# Side-chain substitutions in a nanobody against a GGDEF protein

The target was a GGDEF domain-containing protein from Bradyrhizobium, possibly a single domain of it.

Target sequence: MAQTQAQIEELQASADTDFLLGIPNRRGFERELHRAIAYIKRYRASGALVVLDVDRLKPINDAFGHAAGDQVLKAIVAALLAQVRASDVVGRLGGDEFALLLWNLSETDARVKAAALEEAIDRLTFVFDGRTITAGASAGVSVLDTHSEAGRALEAADSAMYVRKALRRHEANS

Starting nanobody: DVQLQASGGGSVQAGGSLRLSCVASQNIEDIVAMGWYRQVPGSQRERVALIAIGYIDYAGSVEGRFTISRDNAKNSIYLQMNNLKPEDSAVYYCRANYRGDYWGQGTQVTVSS

Computed backbone of the complex, before any changes:
Amino acid sequence: MAQTQAQIEELQASADTDFLLGIPNRRGFERELHRAIAYIKRYRASGALVVLDVDRLKPINDAFGHAAGDQVLKAIVAALLAQVRASDVVGRLGGDEFALLLWNLSETDARVKAAALEEAIDRLTFVFDGRTITAGASAGVSVLDTHSEAGRALEAADSAMYVRKALRRHEANS
Amino acid sequence: DVQLQASGGGSVQAGGSLRLSCVASQNIEDIVAMGWYRQVPGSQRERVALIAIGYIDYAGSVEGRFTISRDNAKNSIYLQMNNLKPEDSAVYYCRANYRGDYWGQGTQVTVSS
Repeated sequence: MAQTQAQIEELQASADTDFLLGIPNRRGFERELHRAIAYIKRYRASGALVVLDVDRLKPINDAFGHAAGDQVLKAIVAALLAQVRASDVVGRLGGDEFALLLWNLSETDARVKAAALEEAIDRLTFVFDGRTITAGASAGVSVLDTHSEAGRALEAADSAMYVRKALRRHEANS
Repeated sequence: DVQLQASGGGSVQAGGSLRLSCVASQNIEDIVAMGWYRQVPGSQRERVALIAIGYIDYAGSVEGRFTISRDNAKNSIYLQMNNLKPEDSAVYYCRANYRGDYWGQGTQVTVSS
């Protein structure tokens, strides 16, 4: 009984965790997001969801191999963890997409934090085969309130992230 | 699972130094990020320092005074705390991100005026 329950808990944790990065994967992050929204509805708390896309990861993989890309992803996780509180959640939604669940902040503070996350990633530098490379990131924010639903919040943050990505691309070409 | 054993806390006069140690049960080369956090009663744990391969970050309040380091052979990270101030008094926790989020038991640091 106790051994079987511990085995179930371990399998659930493994299924909800990115094997490379050791943070929640999409399934694990969405579970935390559902819990957060339930808490916000019950206690009228505040929170924000940030979806973040890493720029230029594919070119790094293509030029320097997947081990280089993995190193970049690990550095990004470290930088994201440095920018958040212990109670906040950092997860990987897929390839080059990350999500953050941030507690106890206003919409204005969430947007300031999203900009800080972009800057933290923009400052990362790497040296592969003697070449200095930067990554970059684009972040979108969705404020969580008592009317939020997990799927719609993710879609809103994702949409905001894509708008930000287009603006960053336009600014780079100007 | 990762087990973390933190040590090195104690009492010291303002301006003094302490060195915290955290020993991990897993090879720390496999751990994505490790760090030190601190907590005073009634507050959330706050980041003090974070270390990963090729990346170190400090909270602004400790930058220039604290140094985080890693010794892979001893599966350990350290926090050298110099020029300690009363506001540095807290329980210090080590954290590891390795197929999950793991915390050590805290070690008390007390800095008297």

The target site comprised a helical face running from Lys74 to Ala82 and nearby loop residues, including Phe19 to Ile23, Ala86 and Leu124. Every structure and binding effect described here was computed, not measured.

Each mutant was made from, and compared with, the best design so far, called the incumbent. The first incumbent was the starting nanobody, which could not be placed reliably on the target.

## The three binding loops

Ala33Ser, in the nanobody's CDR1, ranked worse. It added a hydroxyl to a small side chain, but neither version had a dependable pose, so contacts could not explain the result.

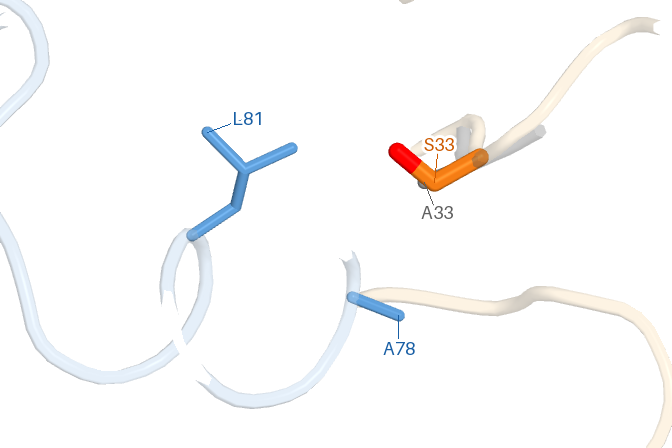
Ala33Ser near target Ala78 and Leu81, with the old side chain gray, the new one orange and target residues blue. Only one of the repeated predictions is pictured each time, with dashes for its possible hydrogen bonds; some don't hold up in repeat predictions, and the text doesn't count them.

Arg99Val, in CDR3, was expected to hurt binding. A long, charged side chain became short and nonpolar, and the complex remained too uncertain to interpret.

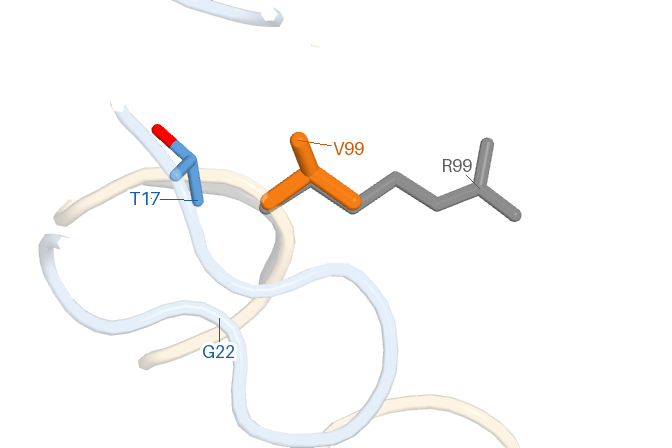
Arg99Val with target Thr17 and Gly22.

Tyr55Pro, in CDR2, was inferior by the score. Proline removes the aromatic ring and constrains the backbone, but there was still no credible pose to show whether either mattered.

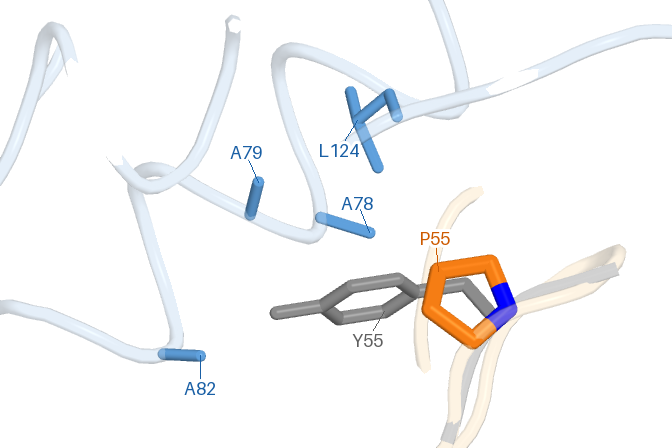
Tyr55Pro with target Ala78, Ala79, Ala82 and Leu124.

## CDR3 and the target loop around Gly22

Asn97Ile, in CDR3, ranked far better and became the incumbent. The nanobody now had a well-defined pose, with Ile97 resting against target Gly22 and Leu81. This nonpolar patch probably suited a branched hydrocarbon better than an amide, which needs hydrogen-bond partners when buried.

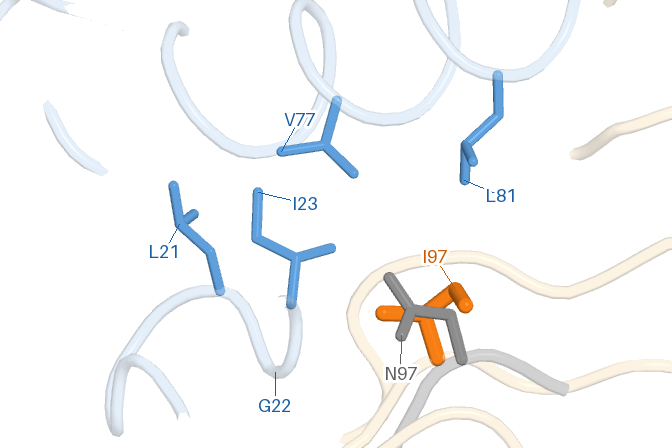
Asn97Ile among target Leu21, Gly22, Ile23, Val77 and Leu81.

The CDR3 pair Ile97Asn/Tyr98Leu ranked far worse. The defined pose disappeared, along with Ile97's packing and a backbone-to-backbone hydrogen bond from Tyr98 to target Gly22. Undoing the previous gain was a likely cause, although Leu98 may have contributed.

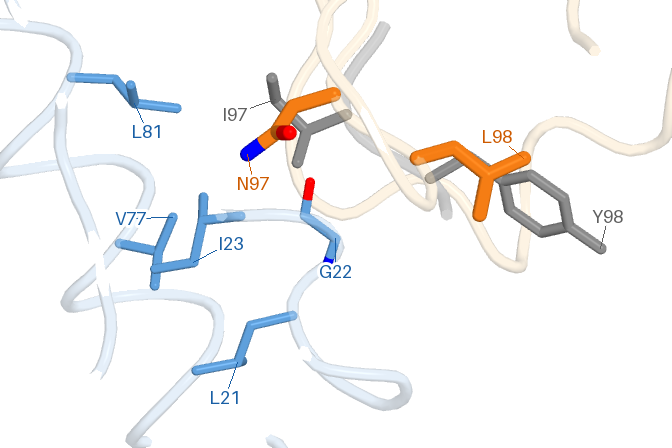
Ile97Asn/Tyr98Leu with target Leu21, Gly22, Ile23, Val77 and Leu81.

Tyr98Asn alone was far inferior by the score. Even with Ile97 present, the nanobody lost its reliable placement. Asparagine could in principle make the same backbone bond to target Gly22, so the tyrosine ring may have helped hold CDR3 in shape.

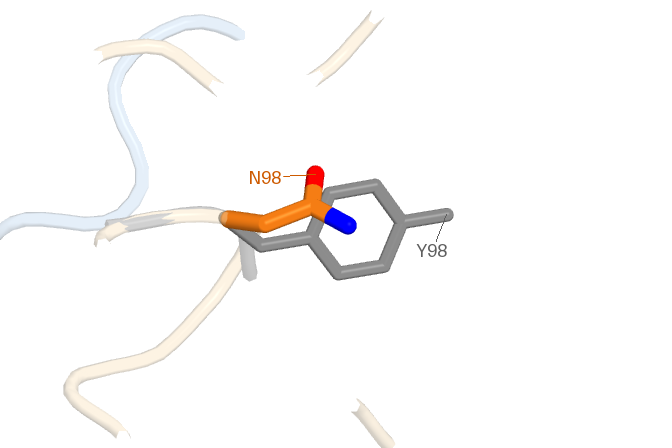
Tyr98Asn, with no target residue near enough to be drawn.

## CDR2, CDR1 and the target helix

Asp57Asn, in CDR2, was expected to help binding and joined Ile97 in the incumbent. Both side chains lay against target Ala82, so the contacts did not explain the gain. A neutral amide may simply have cost less than a carboxylate beside a nonpolar surface.

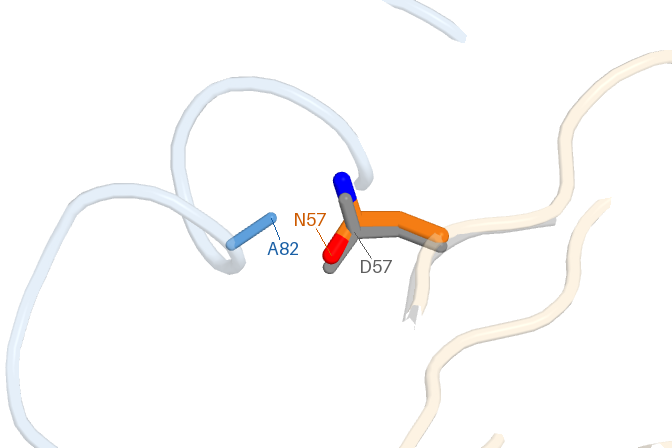
Asp57Asn beside target Ala82.

Tyr55Arg/Arg95Thr, spanning CDR2 and CDR3, ranked far worse. Tyr55 had covered target Ala75, Ala78, Ala79 and Leu124, whereas Arg95 had only grazed target Leu81 and Ala86. The mutant had no trustworthy pose. Putting a charge on the tyrosine's nonpolar patch was a plausible cause, but neither substitution was tested alone.

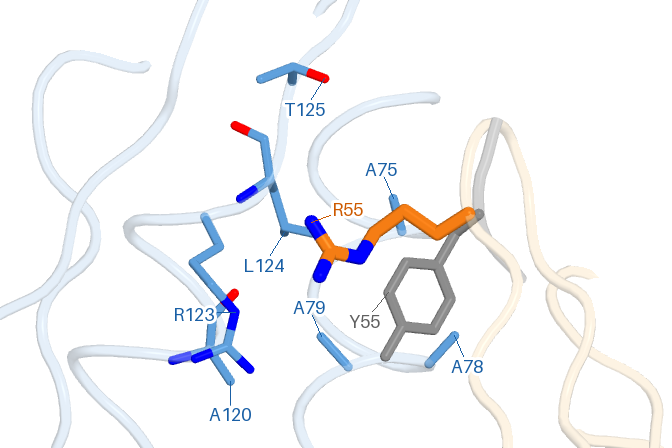
Tyr55Arg laid onto the earlier design's pose, near target Ala75, Ala78, Ala79, Arg123 and Leu124.

Tyr55Thr was expected to hurt binding greatly. Threonine only brushed target Ala75, Ala78 and Leu124, and no longer reached Ala79. Alanines leave a helix face fairly flat, and a short side chain probably could not cover it as the ring had.

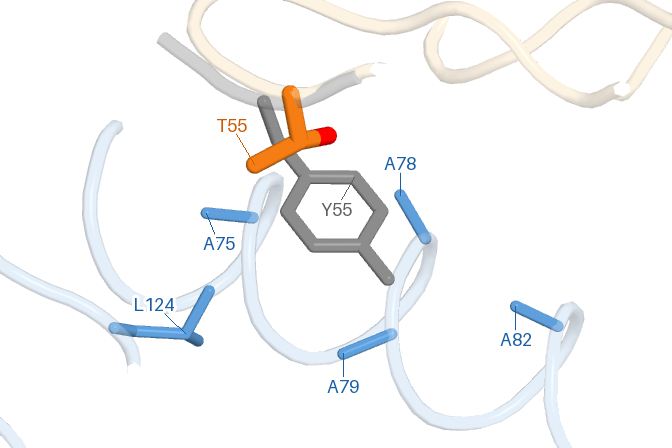
Tyr55Thr facing target Ala75, Ala78, Ala79, Ala82 and Leu124.

In CDR1, Val32Ile was far inferior to the incumbent by the score. Valine had fitted against target Leu21, Lys74 and Val77, and isoleucine kept the first two but lost Val77. So large a penalty for an extra methylene group suggested a tight space, where shape mattered more than added hydrophobicity.

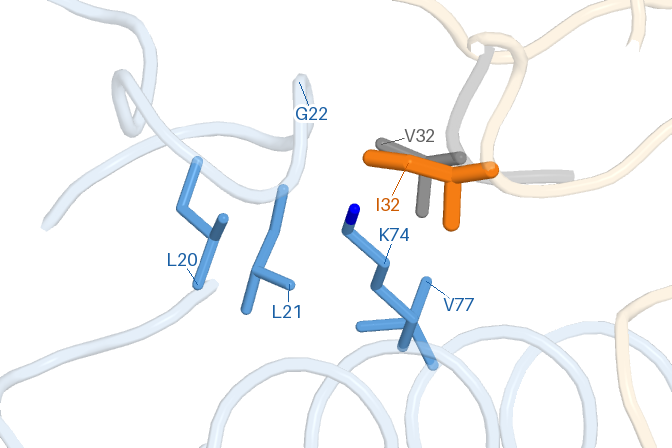
Val32Ile among target Leu20, Leu21, Gly22, Lys74 and Val77.

Ile53Glu, in CDR2, ranked about level with the incumbent and was not kept. Isoleucine had made glancing contact with target Gln71 and Ala75, while glutamate settled against Gln71. Tolerance of such different chemistry suggested a partly exposed position at the rim.

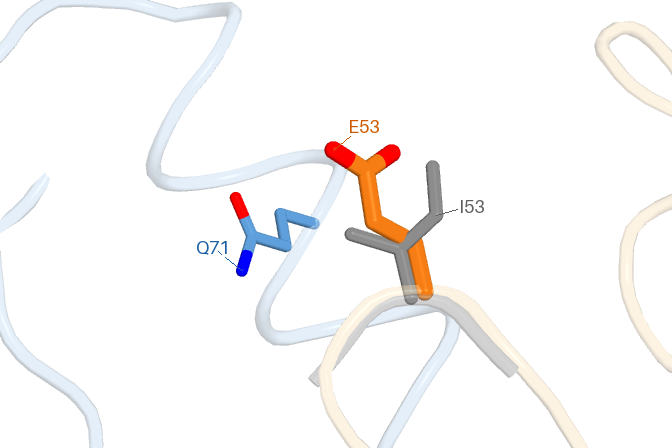
Ile53Glu beside target Gln71.

Ala33Phe/Asn57Asp, in CDR1 and CDR2, ranked far worse. Ala33 had scarcely reached target Ala78, whereas Phe33 pressed against both Ala78 and Leu81. Binder Ile97 gained contact with target Ile23, but binder Leu50 lost target Leu81, perhaps crowded out by the ring. Asp57 still met target Ala82 but reversed an earlier gain, so the blame could not be apportioned. New contacts alone did not make a better design.

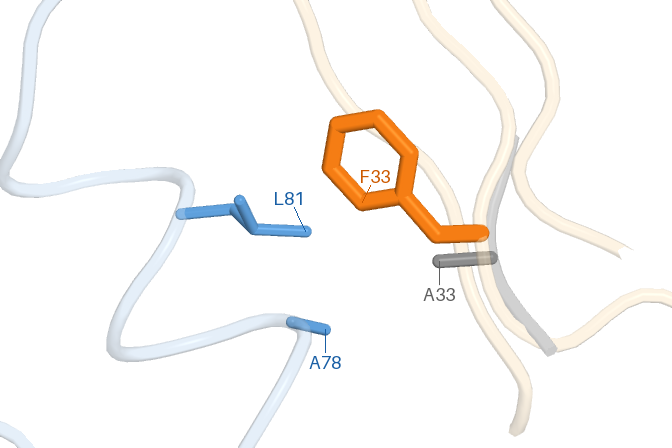
Ala33Phe with target Ala78 and Leu81.

Val32Leu/Arg95His, in CDR1 and CDR3, was expected to hurt binding severely. No reliable pose remained to show Val32's packing or Arg95's light contacts being replaced. The result fitted the idea of limited room at position 32, although the histidine could also have been responsible.

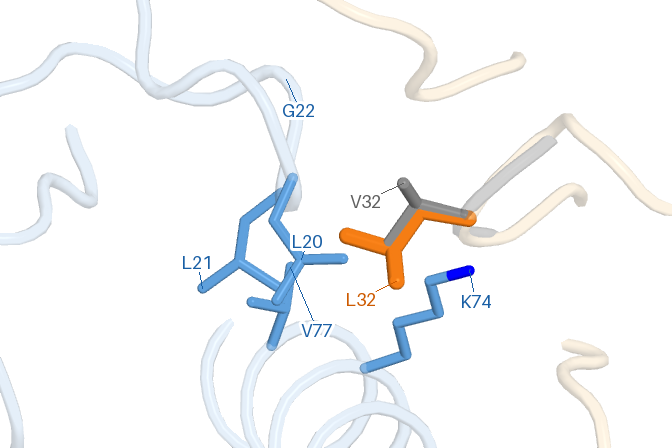
Val32Leu laid onto the earlier design's pose, among target Leu20, Leu21, Gly22, Lys74 and Val77.

## CDR3 and CDR2 across the loop and helix

Gly100Leu, in CDR3, was much inferior by the score. In this incumbent, Gly100 made a backbone-to-backbone hydrogen bond with target Gly22. Leucine lost that bond and lay against target Ala13 and Thr17 instead. Glycine's small size and flexibility probably let the two backbones approach each other.

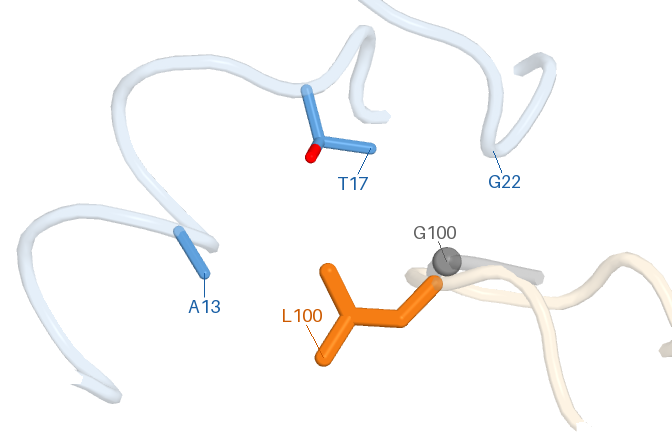
Gly100Leu with target Ala13, Thr17 and Gly22.

Leu50Tyr/Ile97Gln, in CDR2 and CDR3, ranked far worse. Leu50 had contacted target Leu81 and Ala82, and Ile97 target Gly22 and Leu81, but the mutant could not be placed with confidence. A bulky ring, a polar amide or both may have disrupted the nonpolar cluster around target Leu81.

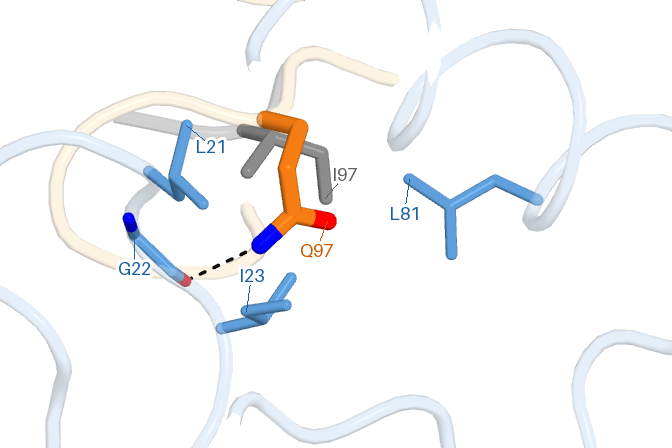
Ile97Gln with target Leu21, Gly22, Ile23 and Leu81.

Tyr55Trp, in CDR2, was expected to hurt binding substantially. Tryptophan kept target Ala78 and Ala79 and added Ala82, but lost Ala75 and Leu124. The larger ring apparently sat differently on the helix, so being aromatic was not sufficient.

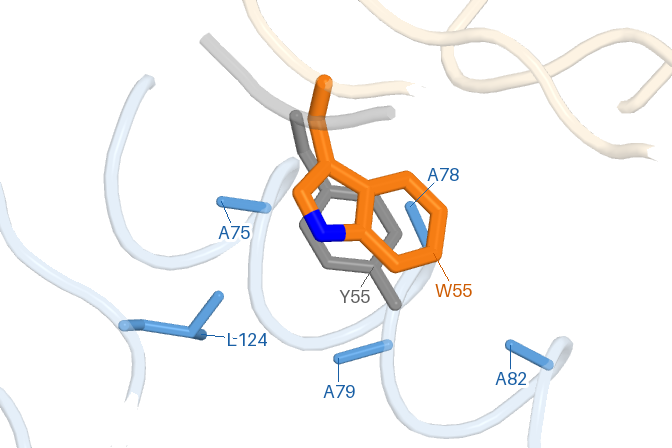
Tyr55Trp facing target Ala75, Ala78, Ala79, Ala82 and Leu124.

Tyr55Lys ranked far below the incumbent. The tyrosine's broad contact gave way to an uncertain pose. A flexible, charged chain was presumably a poor match for the alanine-rich face, and the substitutions at this position together pointed to a need for tyrosine's particular size and shape.

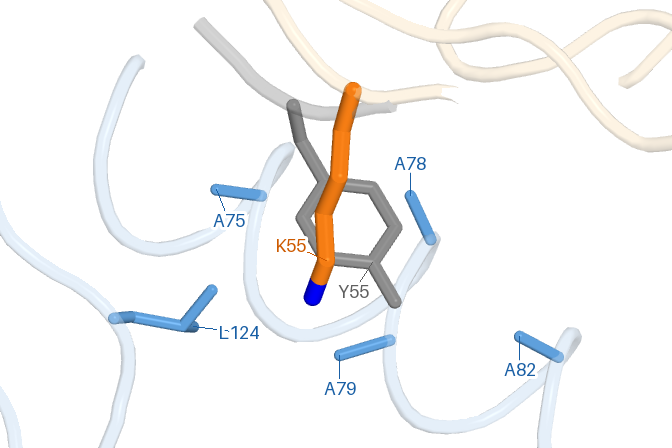
Tyr55Lys with target Ala75, Ala78, Ala79, Ala82 and Leu124.

Leu50Ile/Ala52Gly, both in CDR2, was superior by the score and became the incumbent. Position 50 kept target Ala82 and exchanged Leu81 for Ala78. Ala52 had lightly touched target Lys74 and Ala78, while Gly52 skimmed only Ala78. Elsewhere, binder Ala33 now packed against target Ala78, and binder Ile53 against target Lys74. The pair may have let the loops sit closer to the helix, but neither substitution could be credited alone.

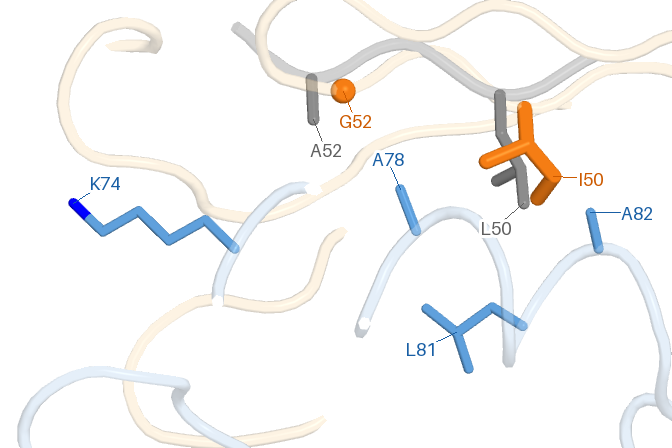
Leu50Ile/Ala52Gly with target Lys74, Ala78, Leu81 and Ala82.

## The whole interface

The best design carried Leu50Ile/Ala52Gly/Asp57Asn/Asn97Ile. It ranked far better than the starting nanobody, and its interface was predicted with confidence.

Final nanobody: DVQLQASGGGSVQAGGSLRLSCVASQNIEDIVAMGWYRQVPGSQRERVAIIGIGYINYAGSVEGRFTISRDNAKNSIYLQMNNLKPEDSAVYYCRAIYRGDYWGQGTQVTVSS

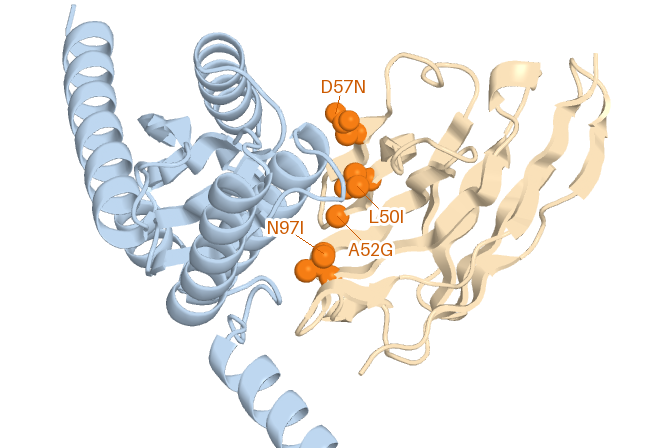
The final complex, with the target pale blue, the binder pale orange and the side chains that differ from the start as orange spheres.

The predictions favored closely fitted, mostly nonpolar contacts. Three binder side chains stood out: Ile97 against target Gly22 and Leu81, Val32 against target Leu21, Lys74 and Val77, and Tyr55 across target Ala78, Ala79, Ala82 and Leu124. Along the helix, the predictions preferred neutral asparagine to aspartate at binder position 57, and Ile50 paired with Gly52. In CDR3, they favored keeping Tyr98, and Gly100 with its backbone bond to target Gly22.

Binder Arg99 also met target Phe19 in the final model. Framework residues, never varied, completed the interface: Tyr37 and Trp103 lay against target Ala86, and Arg47 hydrogen-bonded to the backbone of target Ala82.

The predictions disfavored a polar amide at binder position 97, extra bulk at 32 or 100, and every replacement tried for Tyr55. Mutants that changed Ala33 or Arg95 also ranked worse, though mostly alongside other substitutions. A new charge was tolerated only at position 53, at the apparent rim of the site.